Designing a nanobody against a DUF721 protein

A lone glycine forms the turn between two helices, the only loop residue in an otherwise helical site on our target, a DUF721 domain-containing protein from Bacteroidota. Here we rank variants of a nanobody (VHH) against it. Every structure and binding effect described is computed, and none is measured.

Target sequence: MRRQKAVLLGDLFGEFLKSEGLEQGIKRMEVFEAWDTTVGVRITELTSEKFFKDGRLYCKISSSVARTQLFTQRLEIIKKINDIMGSKIVKEIIFK

Starting binder: EVQLVESGGGVVQPGGSLRLSCAASGFTFSKYYMSWVRQAPGKGPEWVSSISDPGGLTLYADSVKGRFTISRDNSKNTLYLQMNSLRPEDTALYYCARDKIGAERSGRGDYYDHSSQGTLVTVSS

In silico complex, binder last:
Amino acid sequence: MRRQKAVLLGDLFGEFLKSEGLEQGIKRMEVFEAWDTTVGVRITELTSEKFFKDGRLYCKISSSVARTQLFTQRLEIIKKINDIMGSKIVKEIIFK
Amino acid sequence: EVQLVESGGGVVQPGGSLRLSCAASGFTFSKYYMSWVRQAPGKGPEWVSSISDPGGLTLYADSVKGRFTISRDNSKNTLYLQMNSLRPEDTALYYCARDKIGAERSGRGDYYDHSSQGTLVTVSS
């Protein structure tokens, strides 16, 4: 059955994602999207680099005044990102 | 129909204060980030401030940080801008705008899908 082989390949793909850490890569991209949604388009354009590892979201913000404002409000940003994600995946944000 | 109607502009002396209001209708106000934008005579639009849904996150341009305060009352569908310590360079047409959210993760040019007509603020030196 061709559908049975497609289903089996899908199961193998899922195990491949977990074994190669690709599931974590997909989660990382979802965190980056939640950042963009949370901070709005203006700050998204000021965020030049994003990196996420071990519950830490690293954001490089090109404006120092924007960076200071975001740092002051970082707990609210974390809450909004985790609400979007549906779990408490982000534990802290590091502004650069 | 999305509508944004602002009020509260006028003439003030340097150092004075004004409070702008923006009444929203035709959409679920509480689900949108809102912004204030200004345009001085002969110049392009300048972003002033933004506020999140439901109002926990606020952001300001360098030129107004510490002098202006953005706020919202979602029960009244109203956006506010408290402007203190006004300077002649704050003279501009001020309008409120509804941010594009969720659909734009990269720069796209237009940041707003709707805006009001504007209210004139004049700070005479």

Residues are numbered sequentially along each chain, without an antibody numbering scheme. All edits are to the binder, mostly in its variable loops, CDR1 to CDR3. Each variant is built on the running best, initially the starting binder, and its edits carry forward only if it ranks higher.

Problem: The starting binder has no reliably modelled position on the target, so its contacts are unknown. What follows from changing Ser52 to Asn and Leu57 to Glu in CDR2, with Glu104 to Thr in CDR3?

Solution: The variant is a poorer predicted binder. It cannot be placed reliably either, so contacts offer no explanation.

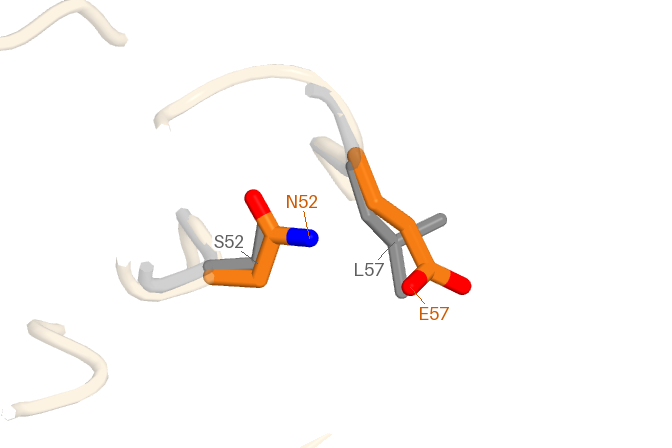
Leu57 to Glu and Ser52 to Asn, with the old binder overlaid on the new pose, old side chains gray, new ones orange, and no target residue (blue elsewhere) near enough to draw. Throughout, dashed lines are the polar contacts of just the one model drawn; the discussion ignores those that don't recur across predictions.

Problem: Does Asp53 to Trp, replacing a small acid in CDR2 with a large aromatic ring, help?

Solution: No, it gives a poorer predicted binder. The pose stays uncertain, and so does the reason.

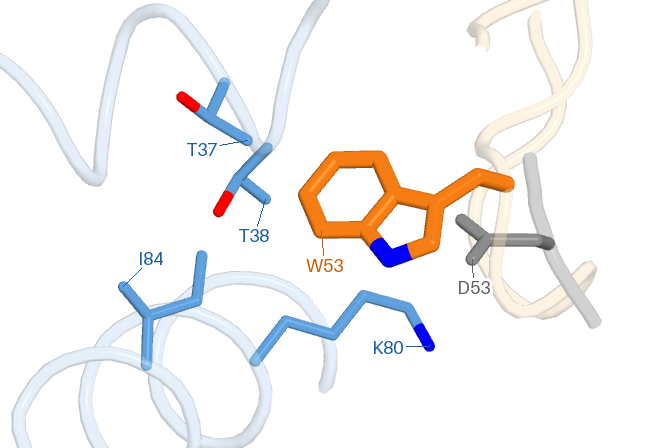
Asp53 to Trp, with target Thr37, Thr38, Lys80 and Ile84.

Problem: How does the binder fare with Gly56 to His and Leu57 to Ser in CDR2, plus Glu104 to Tyr in CDR3?

Solution: This too is a poorer predicted binder, without trustworthy contacts to interpret. The start remains the running best.

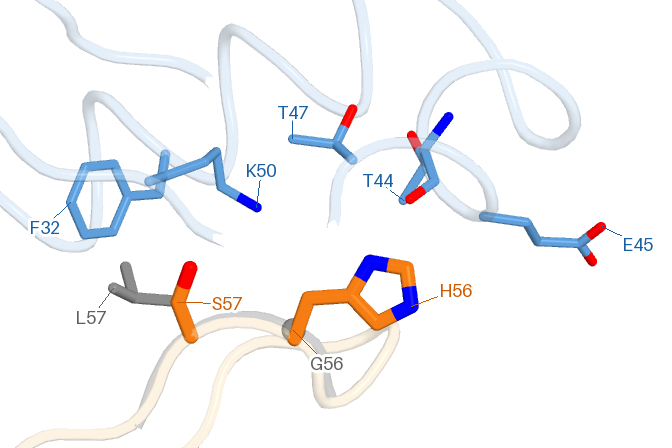
Leu57 to Ser and Gly56 to His, with the old binder overlaid on the new pose, beside target Phe32, Thr44, Glu45, Thr47 and Lys50.

Problem: With contacts still unknown, what comes of combining Thr58 to Tyr in CDR2 with Gly102 to Tyr and Arg105 to Lys in CDR3?

Solution: The result is a better predicted binder and becomes the running best. A credible pose appears. Binder Tyr58 lies against target Gln73 and hydrogen-bonds to it through the backbone. Binder Tyr102 touches target Asp36 and Thr44, hydrogen-bonding to the aspartate, while Lys105 finds no lasting partner. The rings plausibly add useful packing surface, but this variant cannot separate the three edits.

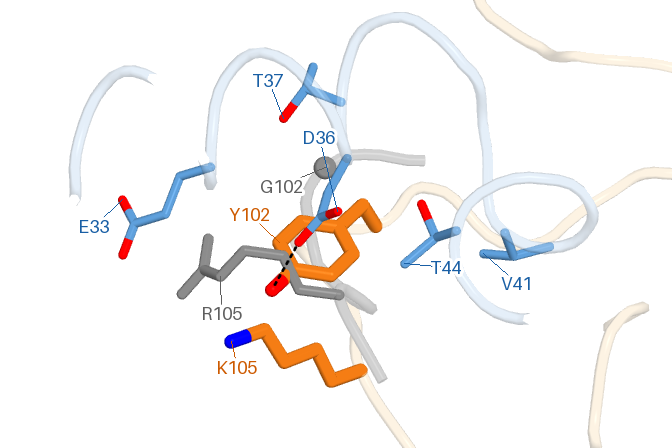
Gly102 to Tyr and Arg105 to Lys, with target Glu33, Asp36, Thr37, Val41 and Thr44.

Problem: Binder Tyr58 meets target Gln73 through both packing and a backbone hydrogen bond. What does Tyr58 to His do?

Solution: It makes a poorer predicted binder. The backbone bond survives, but the packing goes, and neighbouring binder Leu57 loses target Thr38 and Lys80. The smaller, more polar ring probably seats this stretch of CDR2 less well.

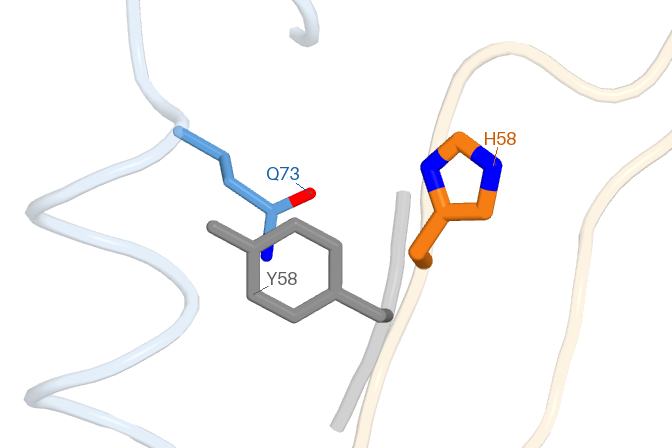
Tyr58 to His, beside target Gln73.

Problem: Binder Lys105 has no consistent contact with the target. Does Lys105 to Arg, which keeps the charge and restores the starting residue, matter?

Solution: Yes, this is a better predicted binder, and arginine carries forward. It rests against target Val41, although binder Tyr102 loses its hydrogen bond to target Asp36. Arginine's longer reach and flat tip may supply packing that lysine lacks.

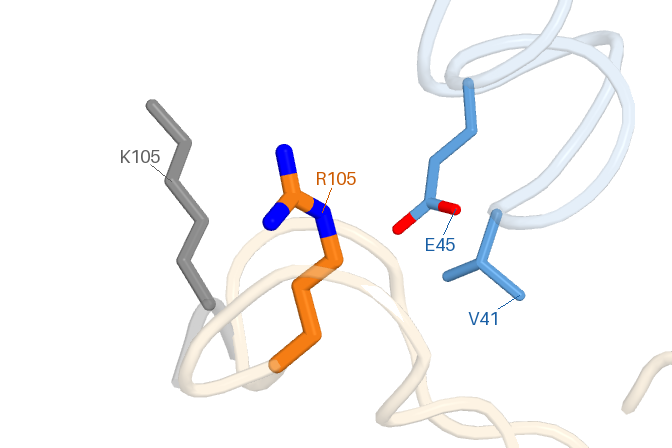
Lys105 to Arg, with target Val41 and Glu45.

Problem: Binder Tyr102 now lies against target Asp36, Val41 and Thr44. What happens when Tyr102 to Phe removes its hydroxyl?

Solution: A poorer predicted binder results. The ring keeps Asp36 and Thr44 but loses Val41, while binder Tyr33 gains target Thr38. The hydrogen bond to Asp36 is already absent in the running best, so reduced coverage of this patch seems the likelier cause.

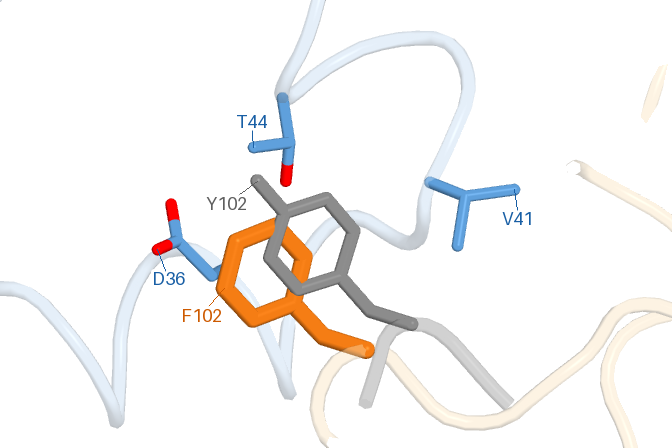
Tyr102 to Phe, with target Asp36, Val41 and Thr44.

Problem: Binder Leu57 sits between target helices, touching Thr38 on one and Gln73, Glu76, Ile77 and Lys80 on the other. Does Leu57 to Asn suit these mostly polar neighbours?

Solution: The variant is a far poorer predicted binder and loses its reliable pose. Polar residues have hydrocarbon portions too, and these probably join Ile77 in a greasy recess that suits leucine better than a similarly sized amide.

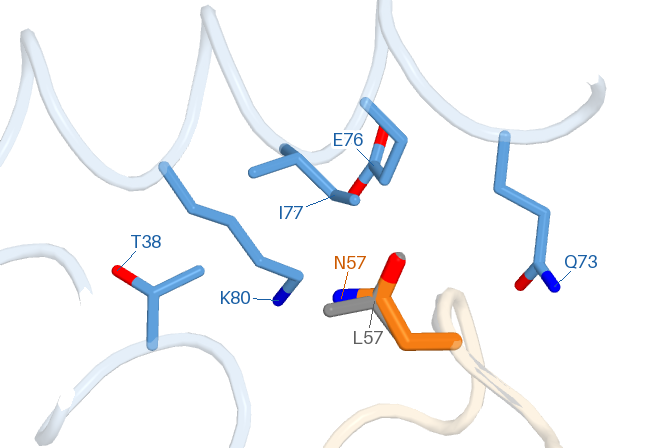
Leu57 to Asn, overlaid on the earlier pose, with target Thr38, Gln73, Glu76, Ile77 and Lys80.

Problem: Binder Pro54, in CDR2, only grazes target Lys80. What is the effect of Pro54 to Asp?

Solution: We get a better predicted binder and a new running best. Binder Asp54 and Asp53 both form salt bridges with Lys80, apparently outweighing the like charge of nearby target Glu76. Packing shifts as well: binder Tyr33 trades target Val39 for Thr38, binder Leu59 gains target Leu70, and binder Leu57 releases target Glu76 and Lys80.

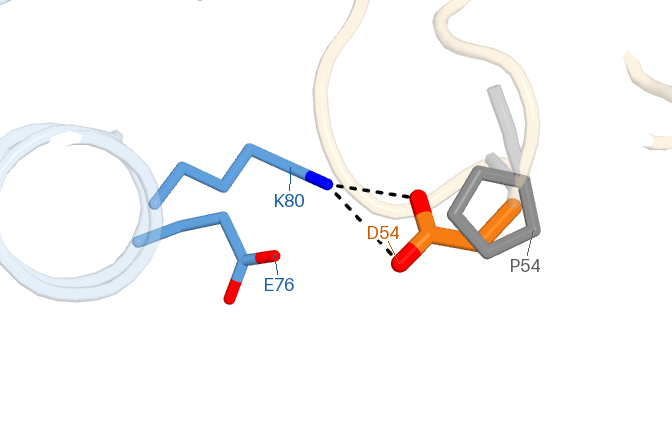
Pro54 to Asp, with target Glu76 and Lys80.

Problem: Binder Tyr58 still leans on target Gln73 and bonds to it through the backbone. How does Tyr58 to Thr compare?

Solution: Threonine gives a poorer predicted binder. Like histidine, it keeps the bond and loses the packing. Binder Leu57 also loses target Thr38, and binder Leu59 loses target Gln69, suggesting that tyrosine helps position the leucines on either side.

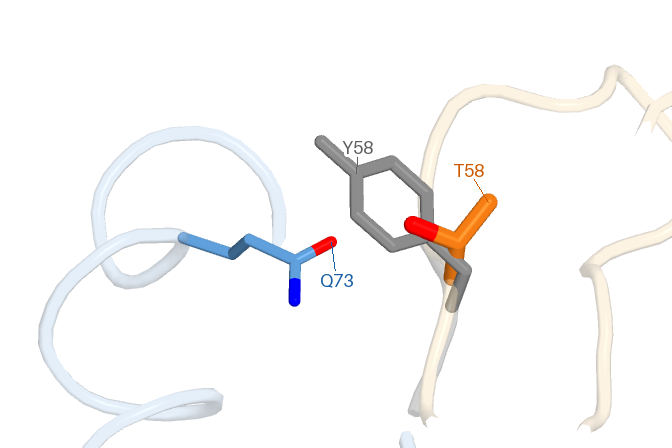
Tyr58 to Thr, beside target Gln73.

Problem: Binder Arg105 now touches target Val41 and forms a salt bridge with target Glu45. What does Arg105 to Lys do in this setting?

Solution: Predicted binding is about the same, and the running best keeps arginine. Lysine holds neither contact, so the contacts do not explain the tie. Arginine's earlier advantage seems to depend on the rest of the interface.

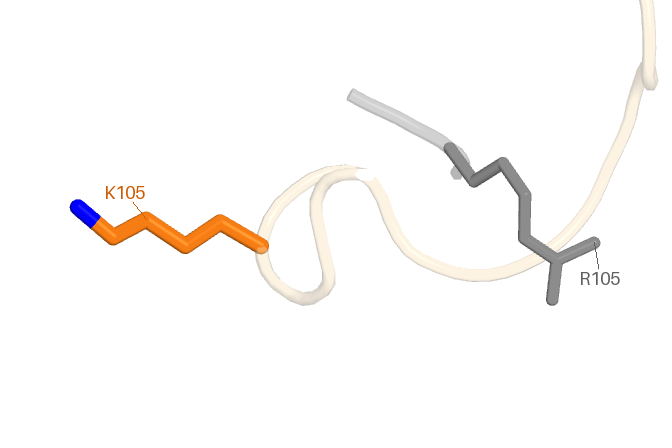
Arg105 to Lys, with the old binder overlaid on the new pose and no target residue near enough to draw.

Problem: Binder Tyr33, in CDR1, touches target Thr38 and Gly40 and hydrogen-bonds to the Thr38 backbone. Binder Tyr58 meets target Gln73, while binder Ala103 has no regular partner. What about Tyr33 to Glu, Tyr58 to Thr and Ala103 to Gly together?

Solution: They yield a far poorer predicted binder, with no dependable placement. Thr58 is unfavorable alone, and an acid facing the target's backbone carbonyls may add to the cost, but each edit's share is unknown.

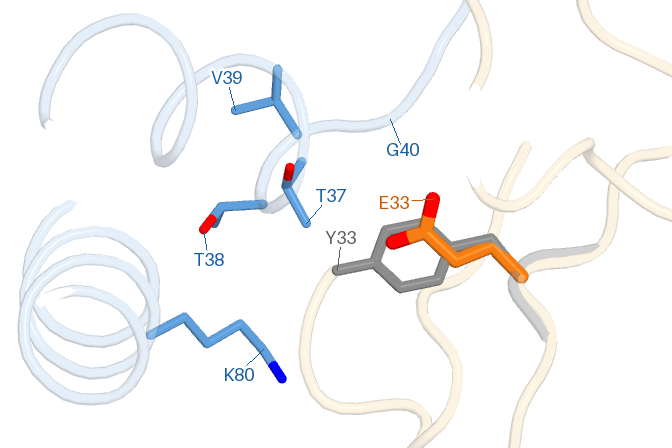
Tyr33 to Glu, overlaid on the earlier pose, with target Thr37, Thr38, Val39, Gly40 and Lys80.

Problem: Binder Leu57 now nestles against target Thr38, Gln73 and Ile77. How does a larger hydrophobic side chain fare, with Leu57 to Phe?

Solution: It is a poorer predicted binder. The ring adds target Val39, Leu70 and Lys80 but gives up Thr38, and binder Leu59 loses its own contact with Leu70. The extra bulk may reach further at its neighbour's expense.

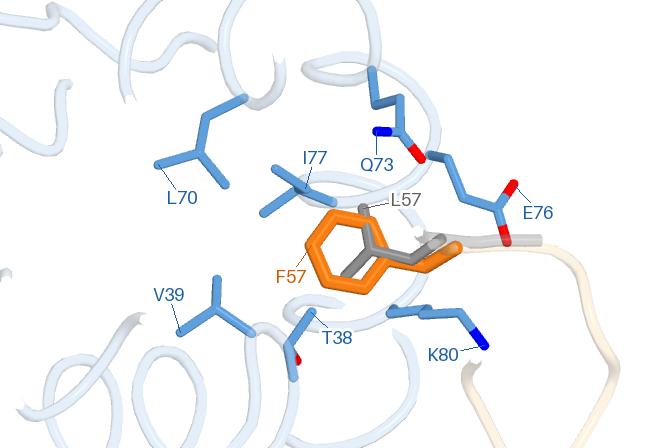
Leu57 to Phe, with target Thr38, Val39, Leu70, Gln73, Glu76, Ile77 and Lys80.

Problem: Target Lys80 lies near the recess where binder Leu57 touches target Thr38, Gln73 and Ile77. What does a negative charge do here, with Leu57 to Glu?

Solution: It produces a far poorer predicted binder whose pose is uncertain. As with asparagine, burying a polar group is probably costly, and target Glu76 may also repel the acid.

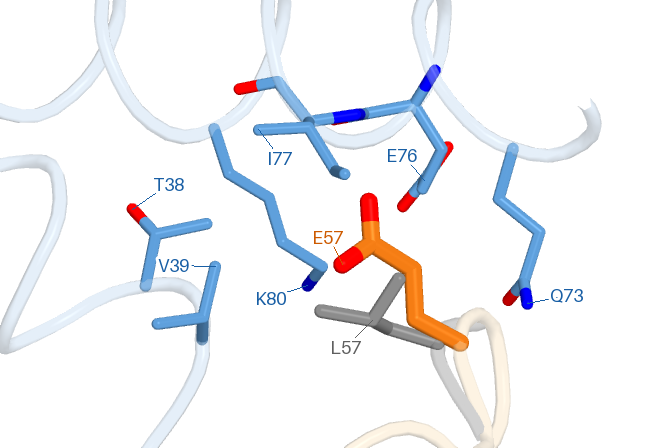
Leu57 to Glu, overlaid on the earlier pose, with target Thr38, Val39, Gln73, Glu76, Ile77 and Lys80.

Problem: Binder Tyr33 covers target Thr38 and Gly40 at the turn and bonds to the Thr38 backbone. What follows from Tyr33 to Val?

Solution: The variant is a poorer predicted binder. Valine merely brushes target Thr37, Thr38 and Gly40, and the hydrogen bond disappears. Binder Leu57 and Asp99 gain contacts around the turn, but binder Tyr102 loses target Thr44, and binder Arg105 loses target Val41 and Glu45. Glycine leaves the backbone exposed, which probably suits a flat ring tipped with a hydrogen-bond donor.

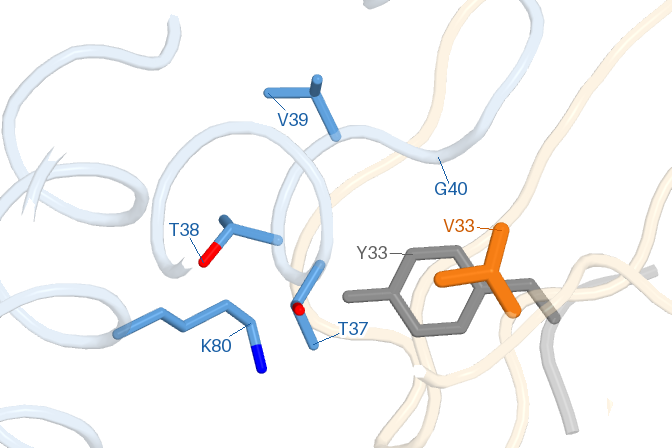
Tyr33 to Val, with target Thr37, Thr38, Val39, Gly40 and Lys80.

Problem: Binder Leu59, at the end of CDR2, contacts target Ile43, Gln69 and Leu70. How does Leu59 to Gln turn out?

Solution: Glutamine makes a far poorer predicted binder. It retains only Ile43. Binder Leu57 regains target Glu76 and Lys80, but binder Arg105 and Gly109 lose their bonds to target Glu45, and Arg105 leaves target Val41. An amide likely fits this hydrophobic patch badly, with effects reaching CDR3.

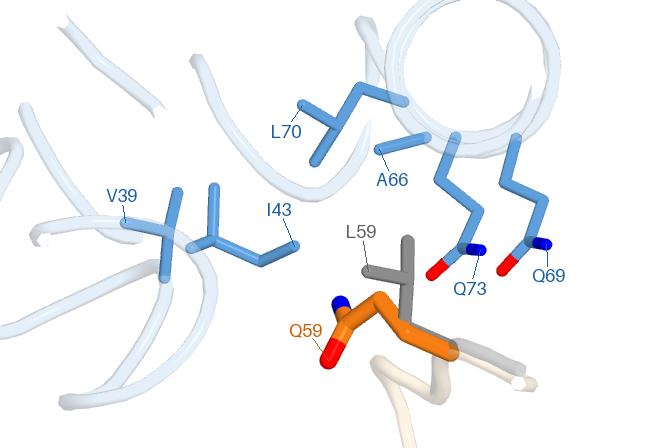
Leu59 to Gln, with target Val39, Ile43, Ala66, Gln69, Leu70 and Gln73.

Problem: Binder Asp54 pairs with target Lys80 near Glu76, binder Tyr58 rests on target Gln73, and binder Ala103 lacks a stable contact. What do Asp54 to Gly, Tyr58 to Thr and Ala103 to Gly do together?

Solution: The combination is a far poorer predicted binder. The salt bridge from position 54 and the packing from 58 vanish, and neither new glycine engages the target. Binder Tyr102 and Gly109 also lose target Thr44 and Glu45, respectively. Lost contacts and floppier loops may both contribute, though no single edit can be blamed.

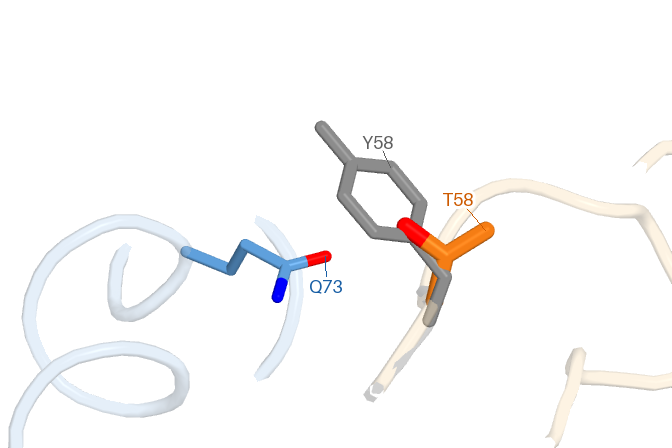
Tyr58 to Thr in the combined variant, beside target Gln73.

Problem: Binder Tyr102 currently touches target Asp36 and Thr44. What happens with Tyr102 to Pro, which swaps the aromatic ring for a compact one tied to the backbone?

Solution: This is a better predicted binder and becomes the running best. Proline keeps both contacts and adds target Thr37, Gly40 and Val41, while binder Tyr33 gains a hydrogen bond to the backbone of target Thr37. The small ring probably fits closer against the turn and may also stiffen CDR3.

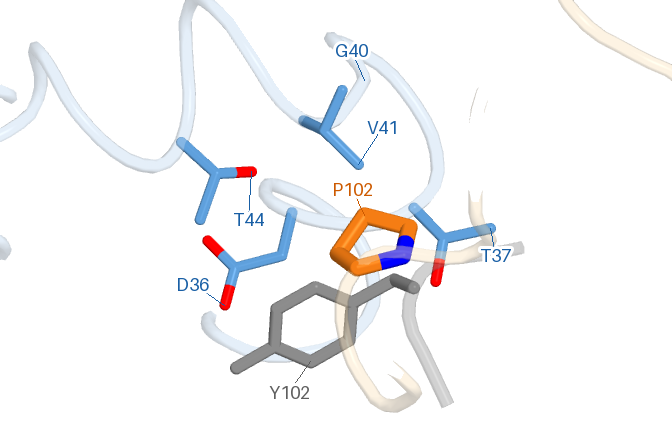
Tyr102 to Pro, with target Asp36, Thr37, Gly40, Val41 and Thr44.

Problem: Binder Leu57 still meets target Thr38, Gln73 and Ile77. How does a smaller hydrophobic side chain compare, with Leu57 to Val?

Solution: Valine gives a poorer predicted binder, so leucine stays. The new side chain touches only target Lys80 and is probably too short to fill the recess.

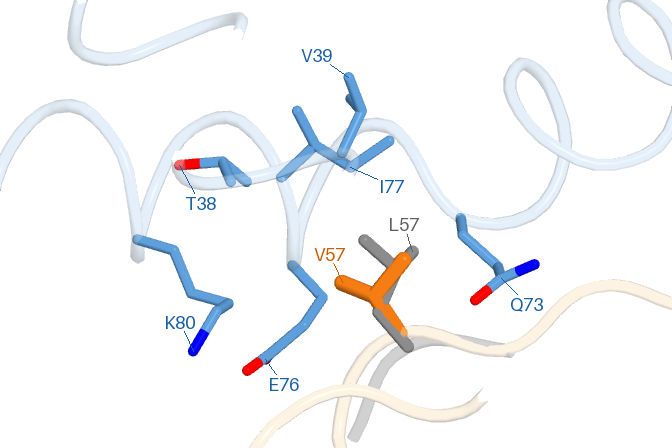
Leu57 to Val, with target Thr38, Val39, Gln73, Glu76, Ile77 and Lys80.

The overall best differs from the start by Pro54 to Asp, Thr58 to Tyr and Gly102 to Pro. It is a far better predicted binder than the start, with a confidently modelled interface.

Final binder: EVQLVESGGGVVQPGGSLRLSCAASGFTFSKYYMSWVRQAPGKGPEWVSSISDDGGLYLYADSVKGRFTISRDNSKNTLYLQMNSLRPEDTALYYCARDKIPAERSGRGDYYDHSSQGTLVTVSS

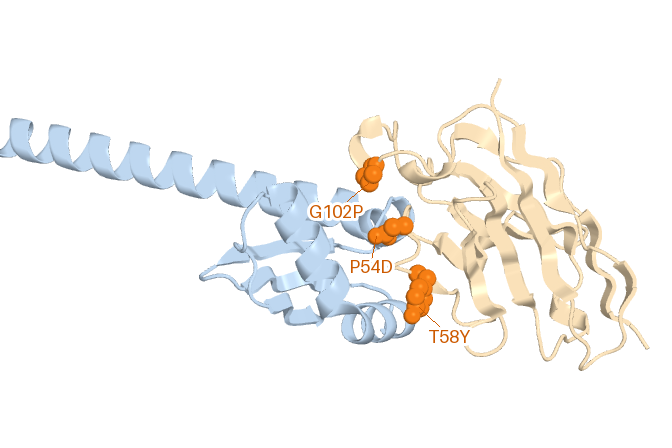
The whole final complex, with the target pale blue, the binder pale orange and side chains that differ from the start as orange spheres.

For this target, the predictions favor a hydrophobic centre built on binder Leu57 and Leu59, facing target Ile77, Leu70 and Ile43. Between the leucines, binder Tyr58 adds packing against target Gln73 that histidine and threonine lack. At the target's Gly40 turn, they favor tyrosine at binder position 33 to bond with the backbone, and proline at 102 to fit closely.

Charge pairs border this centre in the model. Binder Asp53 and Asp54 meet target Lys80, while target Glu45 takes a salt bridge from binder Arg108 and hydrogen bonds from binder Gly109 and Tyr111. Binder Trp47, Tyr60, Asp62 and Lys65 extend the interface over target Arg42, Val65 and Gln69, though these positions, like 108, 109 and 111, go untested. At binder position 105, arginine is predicted to match or beat lysine.

Above all, the predictions argue against polar replacements for either leucine. They also disfavor a larger or smaller hydrophobic side chain at binder position 57, and shrinking the tyrosines at 33 and 58.